An asparagine set between a cysteine and a histidine marks a loop on the target, a reverse transcriptase zinc-binding domain-containing protein from Plakobranchidae. The binder is a nanobody, and both chains are numbered sequentially, without an antibody numbering scheme. All structures and effects on binding described here are computed predictions, not laboratory measurements.

Target: MGKTGRAMYRHMNSTKPKDDIRSIPRKDQATIFRLRTEHAPLNQHLNRTNPEHPPMCPLCNHQFETVPHLLLHCPNLQDLRKQLLPTAPDINKTLYSNREQLMKTSTYYFMAMGRRAAAQRPLDY

Starting nanobody, the first running best: QLQLVESGGGLVQAGGSMRLSCAASRNIEYNRVGWHRQAPGKQRELVAKIHGGRISYADSVKGRFTISRDNTKNTVYLQMNSLKVEDTAVYYCAAYDFSNLRDYWGQGTQVTVSS

A model of the two together, with the target as the first chain:
Amino acid sequence: MGKTGRAMYRHMNSTKPKDDIRSIPRKDQATIFRLRTEHAPLNQHLNRTNPEHPPMCPLCNHQFETVPHLLLHCPNLQDLRKQLLPTAPDINKTLYSNREQLMKTSTYYFMAMGRRAAAQRPLDY
Amino acid sequence: QLQLVESGGGLVQAGGSMRLSCAASRNIEYNRVGWHRQAPGKQRELVAKIHGGRISYADSVKGRFTISRDNTKNTVYLQMNSLKVEDTAVYYCAAYDFSNLRDYWGQGTQVTVSS
Repeated sequence: MGKTGRAMYRHMNSTKPKDDIRSIPRKDQATIFRLRTEHAPLNQHLNRTNPEHPPMCPLCNHQFETVPHLLLHCPNLQDLRKQLLPTAPDINKTLYSNREQLMKTSTYYFMAMGRRAAAQRPLDY
Repeated sequence: QLQLVESGGGLVQAGGSMRLSCAASRNIEYNRVGWHRQAPGKQRELVAKIHGGRISYADSVKGRFTISRDNTKNTVYLQMNSLKVEDTAVYYCAAYDFSNLRDYWGQGTQVTVSS
């Protein structure tokens, strides 16, 4: 019984975020899983398979385009983060959460991808 | 909403130099910003652009023009050296806002290079 009081208390009071991944539509599940596993087609991921592919974020062009950058840091997504992601967001709060937040994170991803696509457009048109 | 105001244009002799300024109504550090020009009867063309740490120039101005940014003043500059009569145009500043996917344009400033 060596850890009964303290270990049981920690198990009962776990701070691990609720993960409602199975309660959201399959399309959104796939999005969240790609973000959790870093298999979203972001430039850092693409650079790993082709080193000639630049790893830079096409929105801000200041940092590597990684899942943490997309969700937490890109300055050209700050308005979407304020609208859809939790206050003081982190990976756990955005990707391992209740149904409502997981849906918002999926919406955030799709809107960010739309901006990302628009960012590929040259200014010289 | 973003407002851009160009200044610094005027009359200059061929071979001379001139610096244009594009003052923004708010921080544009993370915007893609470009200088464009339009000569009479011609299409507007991109001259220089800056986006984050990346800078590019039209071939016709490489080595003569320099784009730069001062984020403390919300201002983007175009330093134009070795000016030619062919550089005569109205110069426009444009900034792309990724948050609403829109281009914002200044009113333009006239640059006239006399021979």

Is Y96R+F98E, in CDR3, harmful or helpful to the complex with the target?

Result: Very harmful, the prediction says. Binder F98 originally rests against target L59, N76 and A119, while binder Y96 grazes target A118 and L123. The variant has no reliable pose. Charged side chains probably suit this largely nonpolar patch poorly, though neither substitution can be singled out.

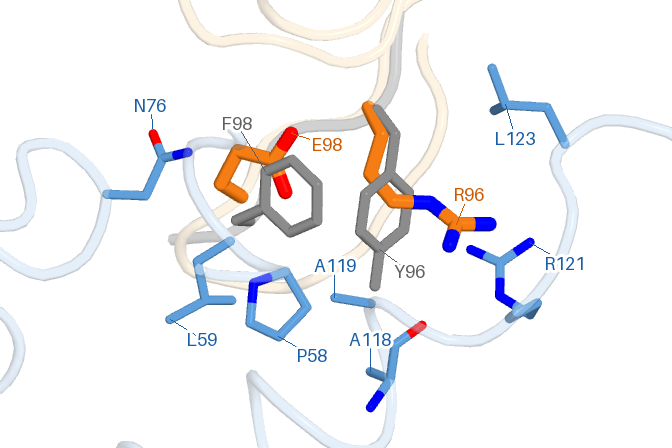
Y96R+F98E, with old side chains in gray, new ones in orange, and target residues, including L59, N76 and A119, in blue. Each close-up shows one of several predicted models, with close polar atoms joined by dashes; some don't hold up in repeat predictions, and the text doesn't count them.

What is the verdict on R54T+L101E: a help, a hindrance, or neither?

Result: A large help to predicted binding. In CDR2, R54 only brushes target N61, whereas the shorter threonine hydrogen-bonds to it. In CDR3, L101 skims target R115 and A118, whereas glutamate settles against A118. Binder H51 and Y96 gain packing on target C60 and A119 respectively, while binder S99 loses its backbone hydrogen bond to target R115. Both substitutions enter the running best, with the credit undivided.

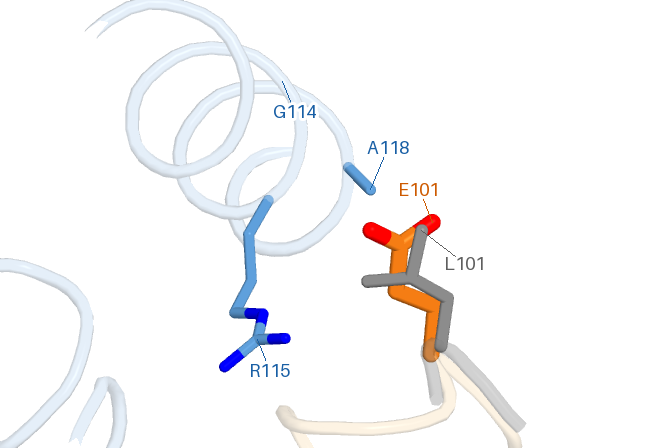
L101E beside target G114, R115 and A118.

Does the S56D variant retain, exceed, or fall short of the binding of the running best?

Result: It roughly retains the predicted binding. Neither serine nor aspartate at this CDR2 position keeps contact with the target, which may explain the tolerance for added charge. S56 stays.

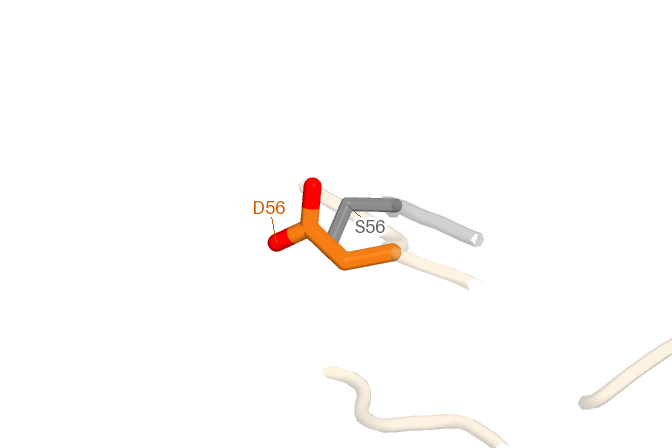
S56D, with no target residue near enough to draw.

F98I: keep or toss, binding-wise?

Result: Toss; predicted binding worsens sharply. Binder F98 spans target L59, N76 and A119 and makes a backbone hydrogen bond to target R115. With isoleucine, the nanobody cannot be placed with confidence. Being hydrophobic is apparently not enough, and the broad, flat ring may be needed to bridge the target's loops and helix.

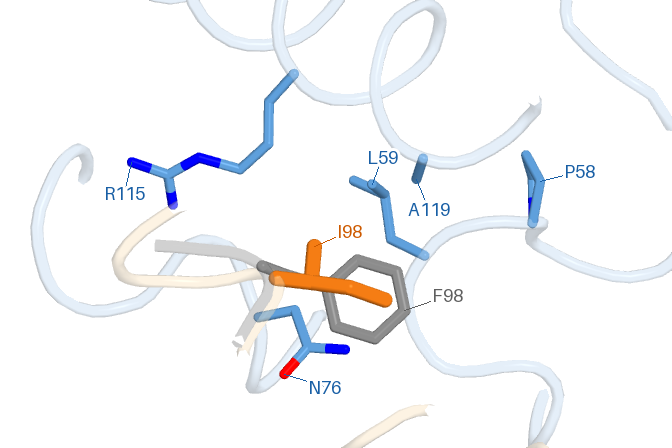
F98I among target L59, N76, R115 and A119.

In terms of binding, is Y30Q+Y96M an improvement or a regression over the running best?

Result: A large predicted regression. Y30 in CDR1 lies against target H62 and P75, and Y96 in CDR3 against target A119. Exchanging both rings for flexible chains leaves no convincing complex, perhaps through lost packing, although the pair hides what each costs.

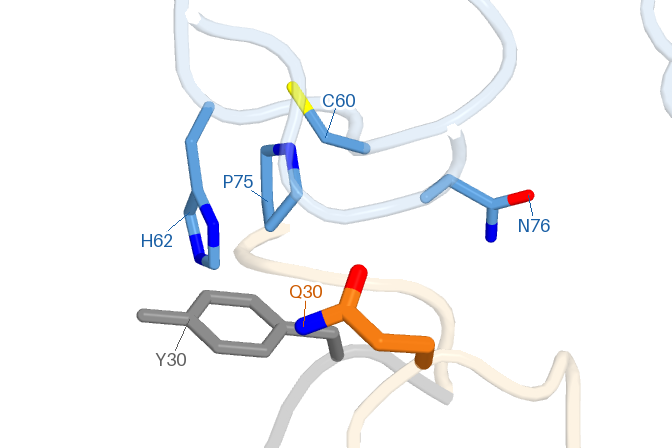
Y30Q near target H62, P75 and N76.

Does E101L harm or help the complex?

Result: It harms the modelled complex. The restored leucine leans on target R115 instead of A118, and binder Y96 loses its packing on target A119. This isolates a contribution from E101, which stays. Its negative charge may complement the nearby arginine, though no salt bridge is seen.

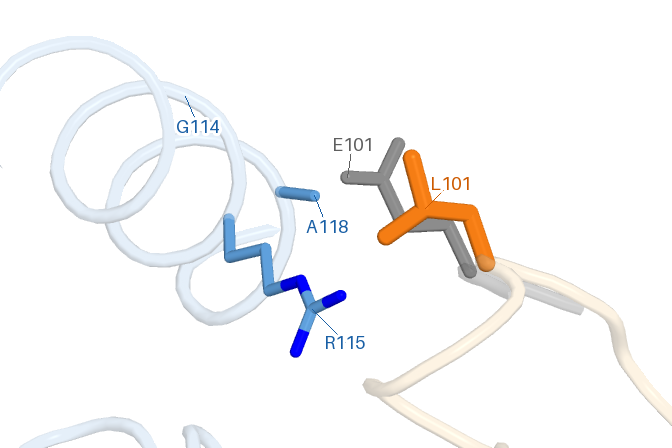
E101L beside target G114, R115 and A118.

Is Y30F a help, a hindrance, or neither for binding the target?

Result: Neither, really, as computed. Phenylalanine gives up the contact with target H62 but preserves packing on target P75 and the backbone hydrogen bond to target N76. The hydroxyl seems dispensable here. The running best keeps Y30.

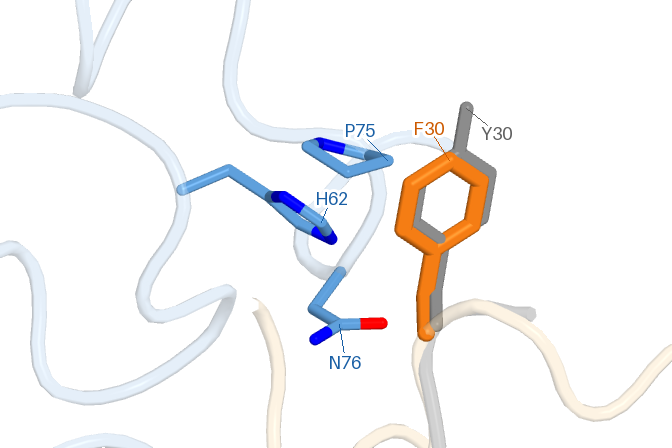
Y30F with target H62, P75 and N76.

Does N31F+E101L match, exceed, or fall short of the running best?

Result: It falls far short in predicted binding. Binder position 31 has no lasting target contact before or after, and leucine at 101 trades packing on target A118 for glancing contacts. Binder R32 and F98 lose hydrogen bonds to target A119 and R115 respectively, while binder S99 regains its bond to R115. Since E101L alone costs less, N31F probably adds indirect harm, perhaps by reshaping CDR1.

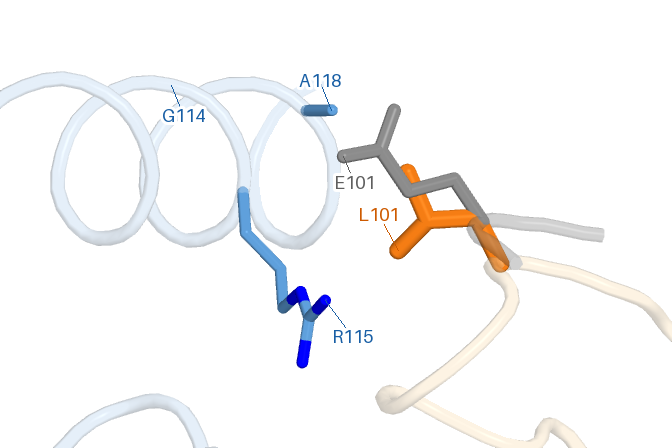
E101L with target G114, R115 and A118.

D103Y: keep or toss?

Result: Keep; predicted binding improves. Aspartate at this CDR3 position hardly reaches target L123, whereas tyrosine packs against it, plausibly because a ring suits leucine better than a charge does. The nanobody's framework also joins in: H36 and R44 pack against target Y125, and H36 hydrogen-bonds to it. Y103 enters the running best.

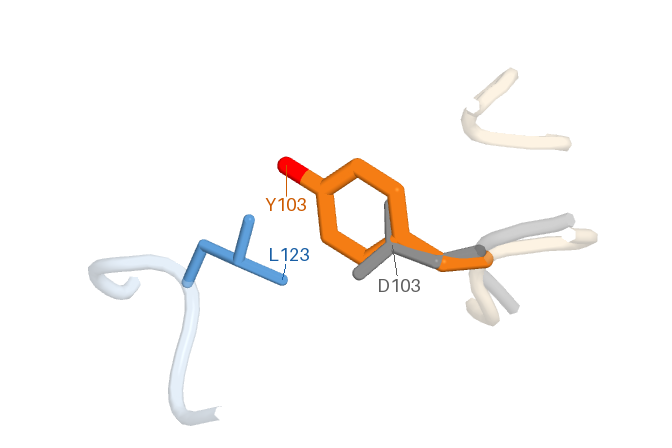
D103Y beside target L123.

Is the H51A variant an improvement or a regression?

Result: A severe regression in the model. H51 in CDR2 hydrogen-bonds to the backbone of target L59, sits against target C60 and N61, and bonds to N61 through its own backbone. Alanine lacks the ring and its polar nitrogens, which likely explains why no dependable pose remains.

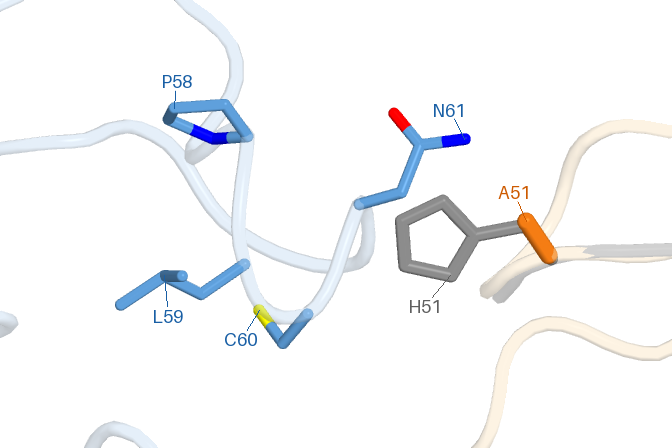
H51A near target L59, C60 and N61.

Is Y96N+F98Y harmful or helpful to the complex?

Result: It is predicted to be very harmful, and the pose becomes uncertain. Asparagine removes the binder ring that meets target A119, while tyrosine adds a hydroxyl to the ring lodged among target L59, N76, R115 and A119. Lost packing, crowding or both could be responsible.

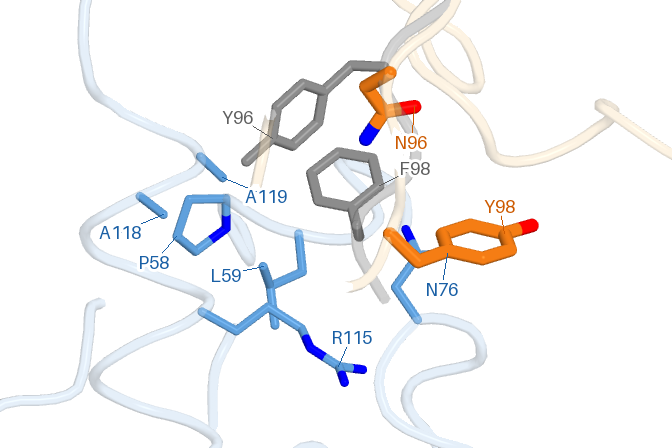
Y96N+F98Y among target L59, N76, R115 and A119.

What is the verdict on G52W: help, hindrance, or neither?

Result: A major hindrance to computed binding. G52 in CDR2 lightly touches target C60, N61 and H62, and with tryptophan no trustworthy arrangement emerges. The two loops may run too close for a bulky side chain, or CDR2 may need a backbone shape that glycine adopts easily.

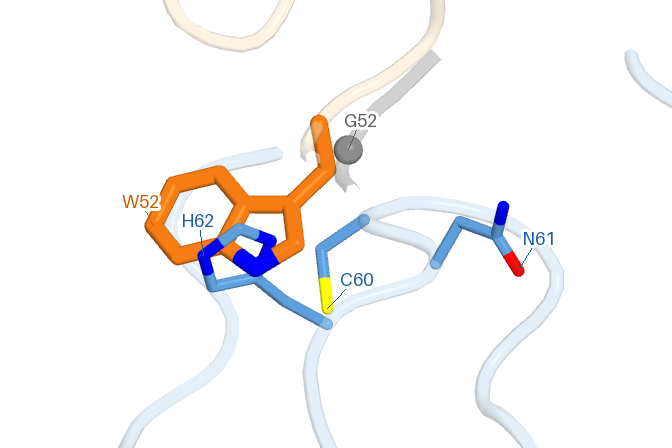
G52W beside target C60, N61 and H62.

Does the Y103F variant retain, exceed, or fall short of the binding of the running best?

Result: It is expected to fall far short. Phenylalanine still packs against target L123, but binder framework residue L46 loses its backbone hydrogen bond to target Y125. The hydroxyl appears to matter here, unlike at binder position 30, although the contacts do not show why it matters so much.

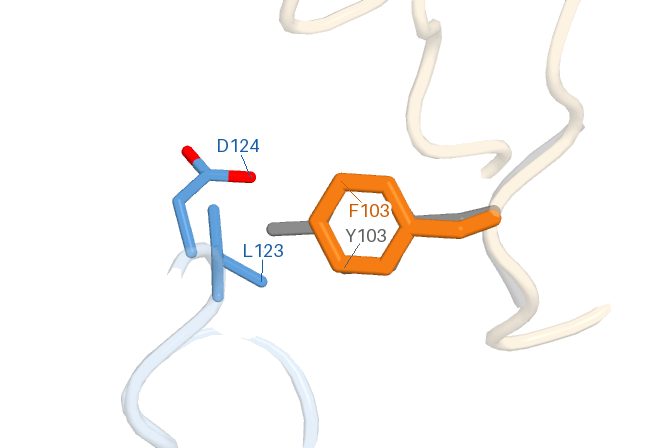
Y103F with target L123 and D124.

H51Y+T54H: keep or toss, binding-wise?

Result: Toss; modelled binding is much worse. Binder H51 and T54 hydrogen-bond to target L59 and N61 respectively, and enlarging both leaves the nanobody without a clear placement. The replacements can also form hydrogen bonds, so size and geometry may be the obstacle at one position or both.

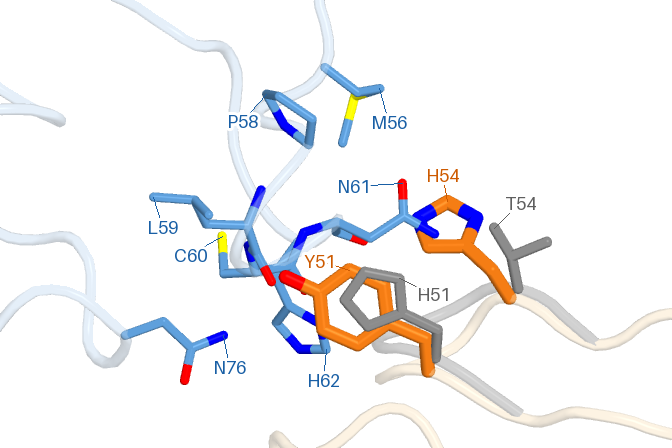
H51Y+T54H near target L59, C60, N61 and H62.

In terms of binding, is R32M+G52H an improvement or a regression?

Result: A steep predicted regression, with no credible pose. R32 in CDR1 donates a hydrogen bond to the backbone of target A119, which a methionine side chain cannot do. Histidine at binder position 52 may also crowd the target loop around N61, as tryptophan seems to. The two effects cannot be separated.

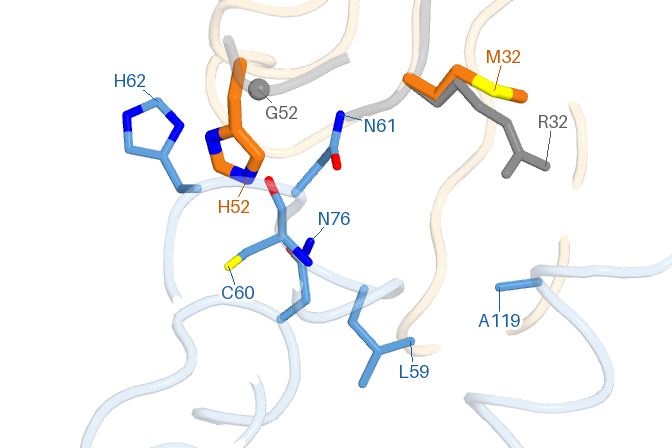
R32M+G52H with target C60, N61, H62 and A119.

Is Y96M alone harmful or helpful?

Result: Strongly harmful in the prediction. Binder Y96 packs only against target A119, yet with methionine the complex cannot be modelled reliably. A rigid ring may cover the small alanine or brace CDR3 in a way a flexible chain cannot. This substitution could also account for the Y30Q+Y96M result, leaving the effect of Y30Q unknown.

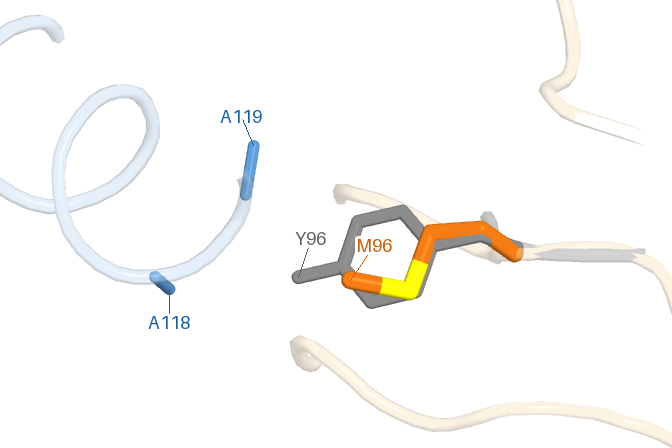
Y96M beside target A118 and A119.

Would G53N+F98S be a help, a hindrance, or neither?

Result: A large predicted hindrance, leaving the pose unresolved. Binder G53 shares a backbone-to-backbone hydrogen bond with target N61, which asparagine might disturb. Serine removes the binder ring touching target L59, N76, R115 and A119. Given F98I, that loss may suffice, so G53N cannot be judged separately.

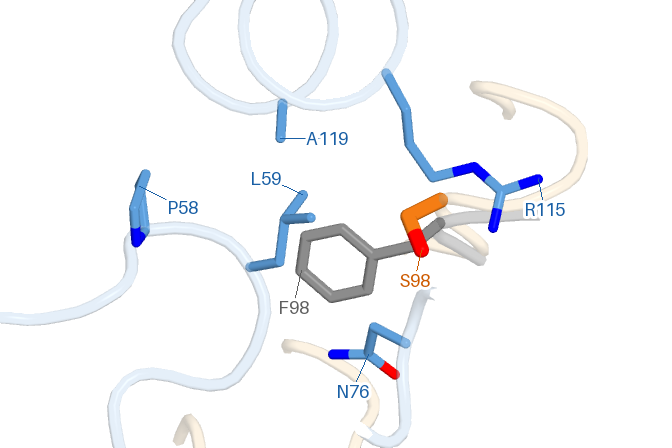
F98S among target L59, N76, R115 and A119.

Does Y30A+G52D retain, exceed, or fall short of the binding of the running best?

Result: Its computed binding falls far short, and no settled pose appears. Alanine removes the binder ring resting on target P75, while aspartate brings bulk and charge to where glycine skirts target C60, N61 and H62. Either could explain the loss.

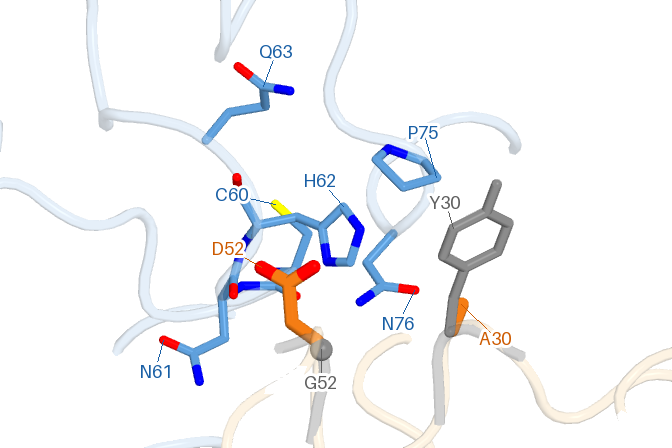
Y30A+G52D near target N61, H62, P75 and N76.

The best design overall carries R54T+L101E+D103Y. It is predicted to bind far better than the start, with moderate confidence in its modelled interface.

Final nanobody: QLQLVESGGGLVQAGGSMRLSCAASRNIEYNRVGWHRQAPGKQRELVAKIHGGTISYADSVKGRFTISRDNTKNTVYLQMNSLKVEDTAVYYCAAYDFSNERYYWGQGTQVTVSS

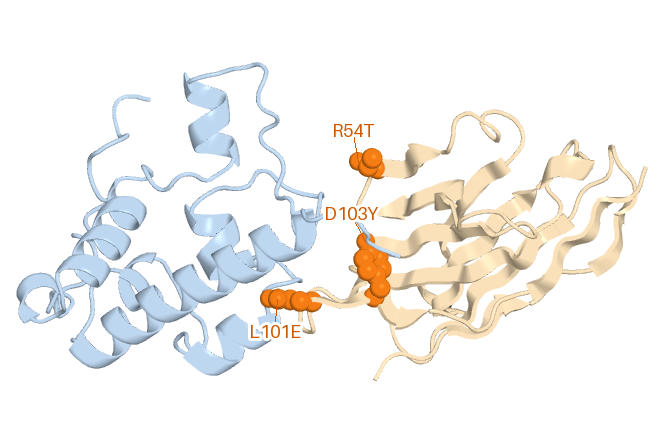
The whole final complex, with the target pale blue, the binder pale orange, and the side chains changed by R54T+L101E+D103Y as orange spheres.

Along the target loop from L59 to H62, the predictions favor a compact CDR2 rich in hydrogen bonds: histidine at 51, glycines at 52 and 53, and threonine at 54. The evidence is firmest for H51 and G52, the two tested singly. Against the target helix bearing R115, A118 and A119, they favor binder Y96 and F98 for aromatic packing and E101 over leucine, with binder R32 supplying a hydrogen bond. Target P75 accepts either tyrosine or phenylalanine at binder position 30. At the target's tail, they favor tyrosine specifically at binder position 103 against target L123, while framework H36, R44, L46 and W105 meet target Y125.

The predictions argue against replacing the rings at binder positions 96 and 98, even with other hydrophobic side chains, and against trimming H51, adding bulk at 52 or removing the hydroxyl of Y103. Phenylalanine at binder position 31 is probably best avoided too.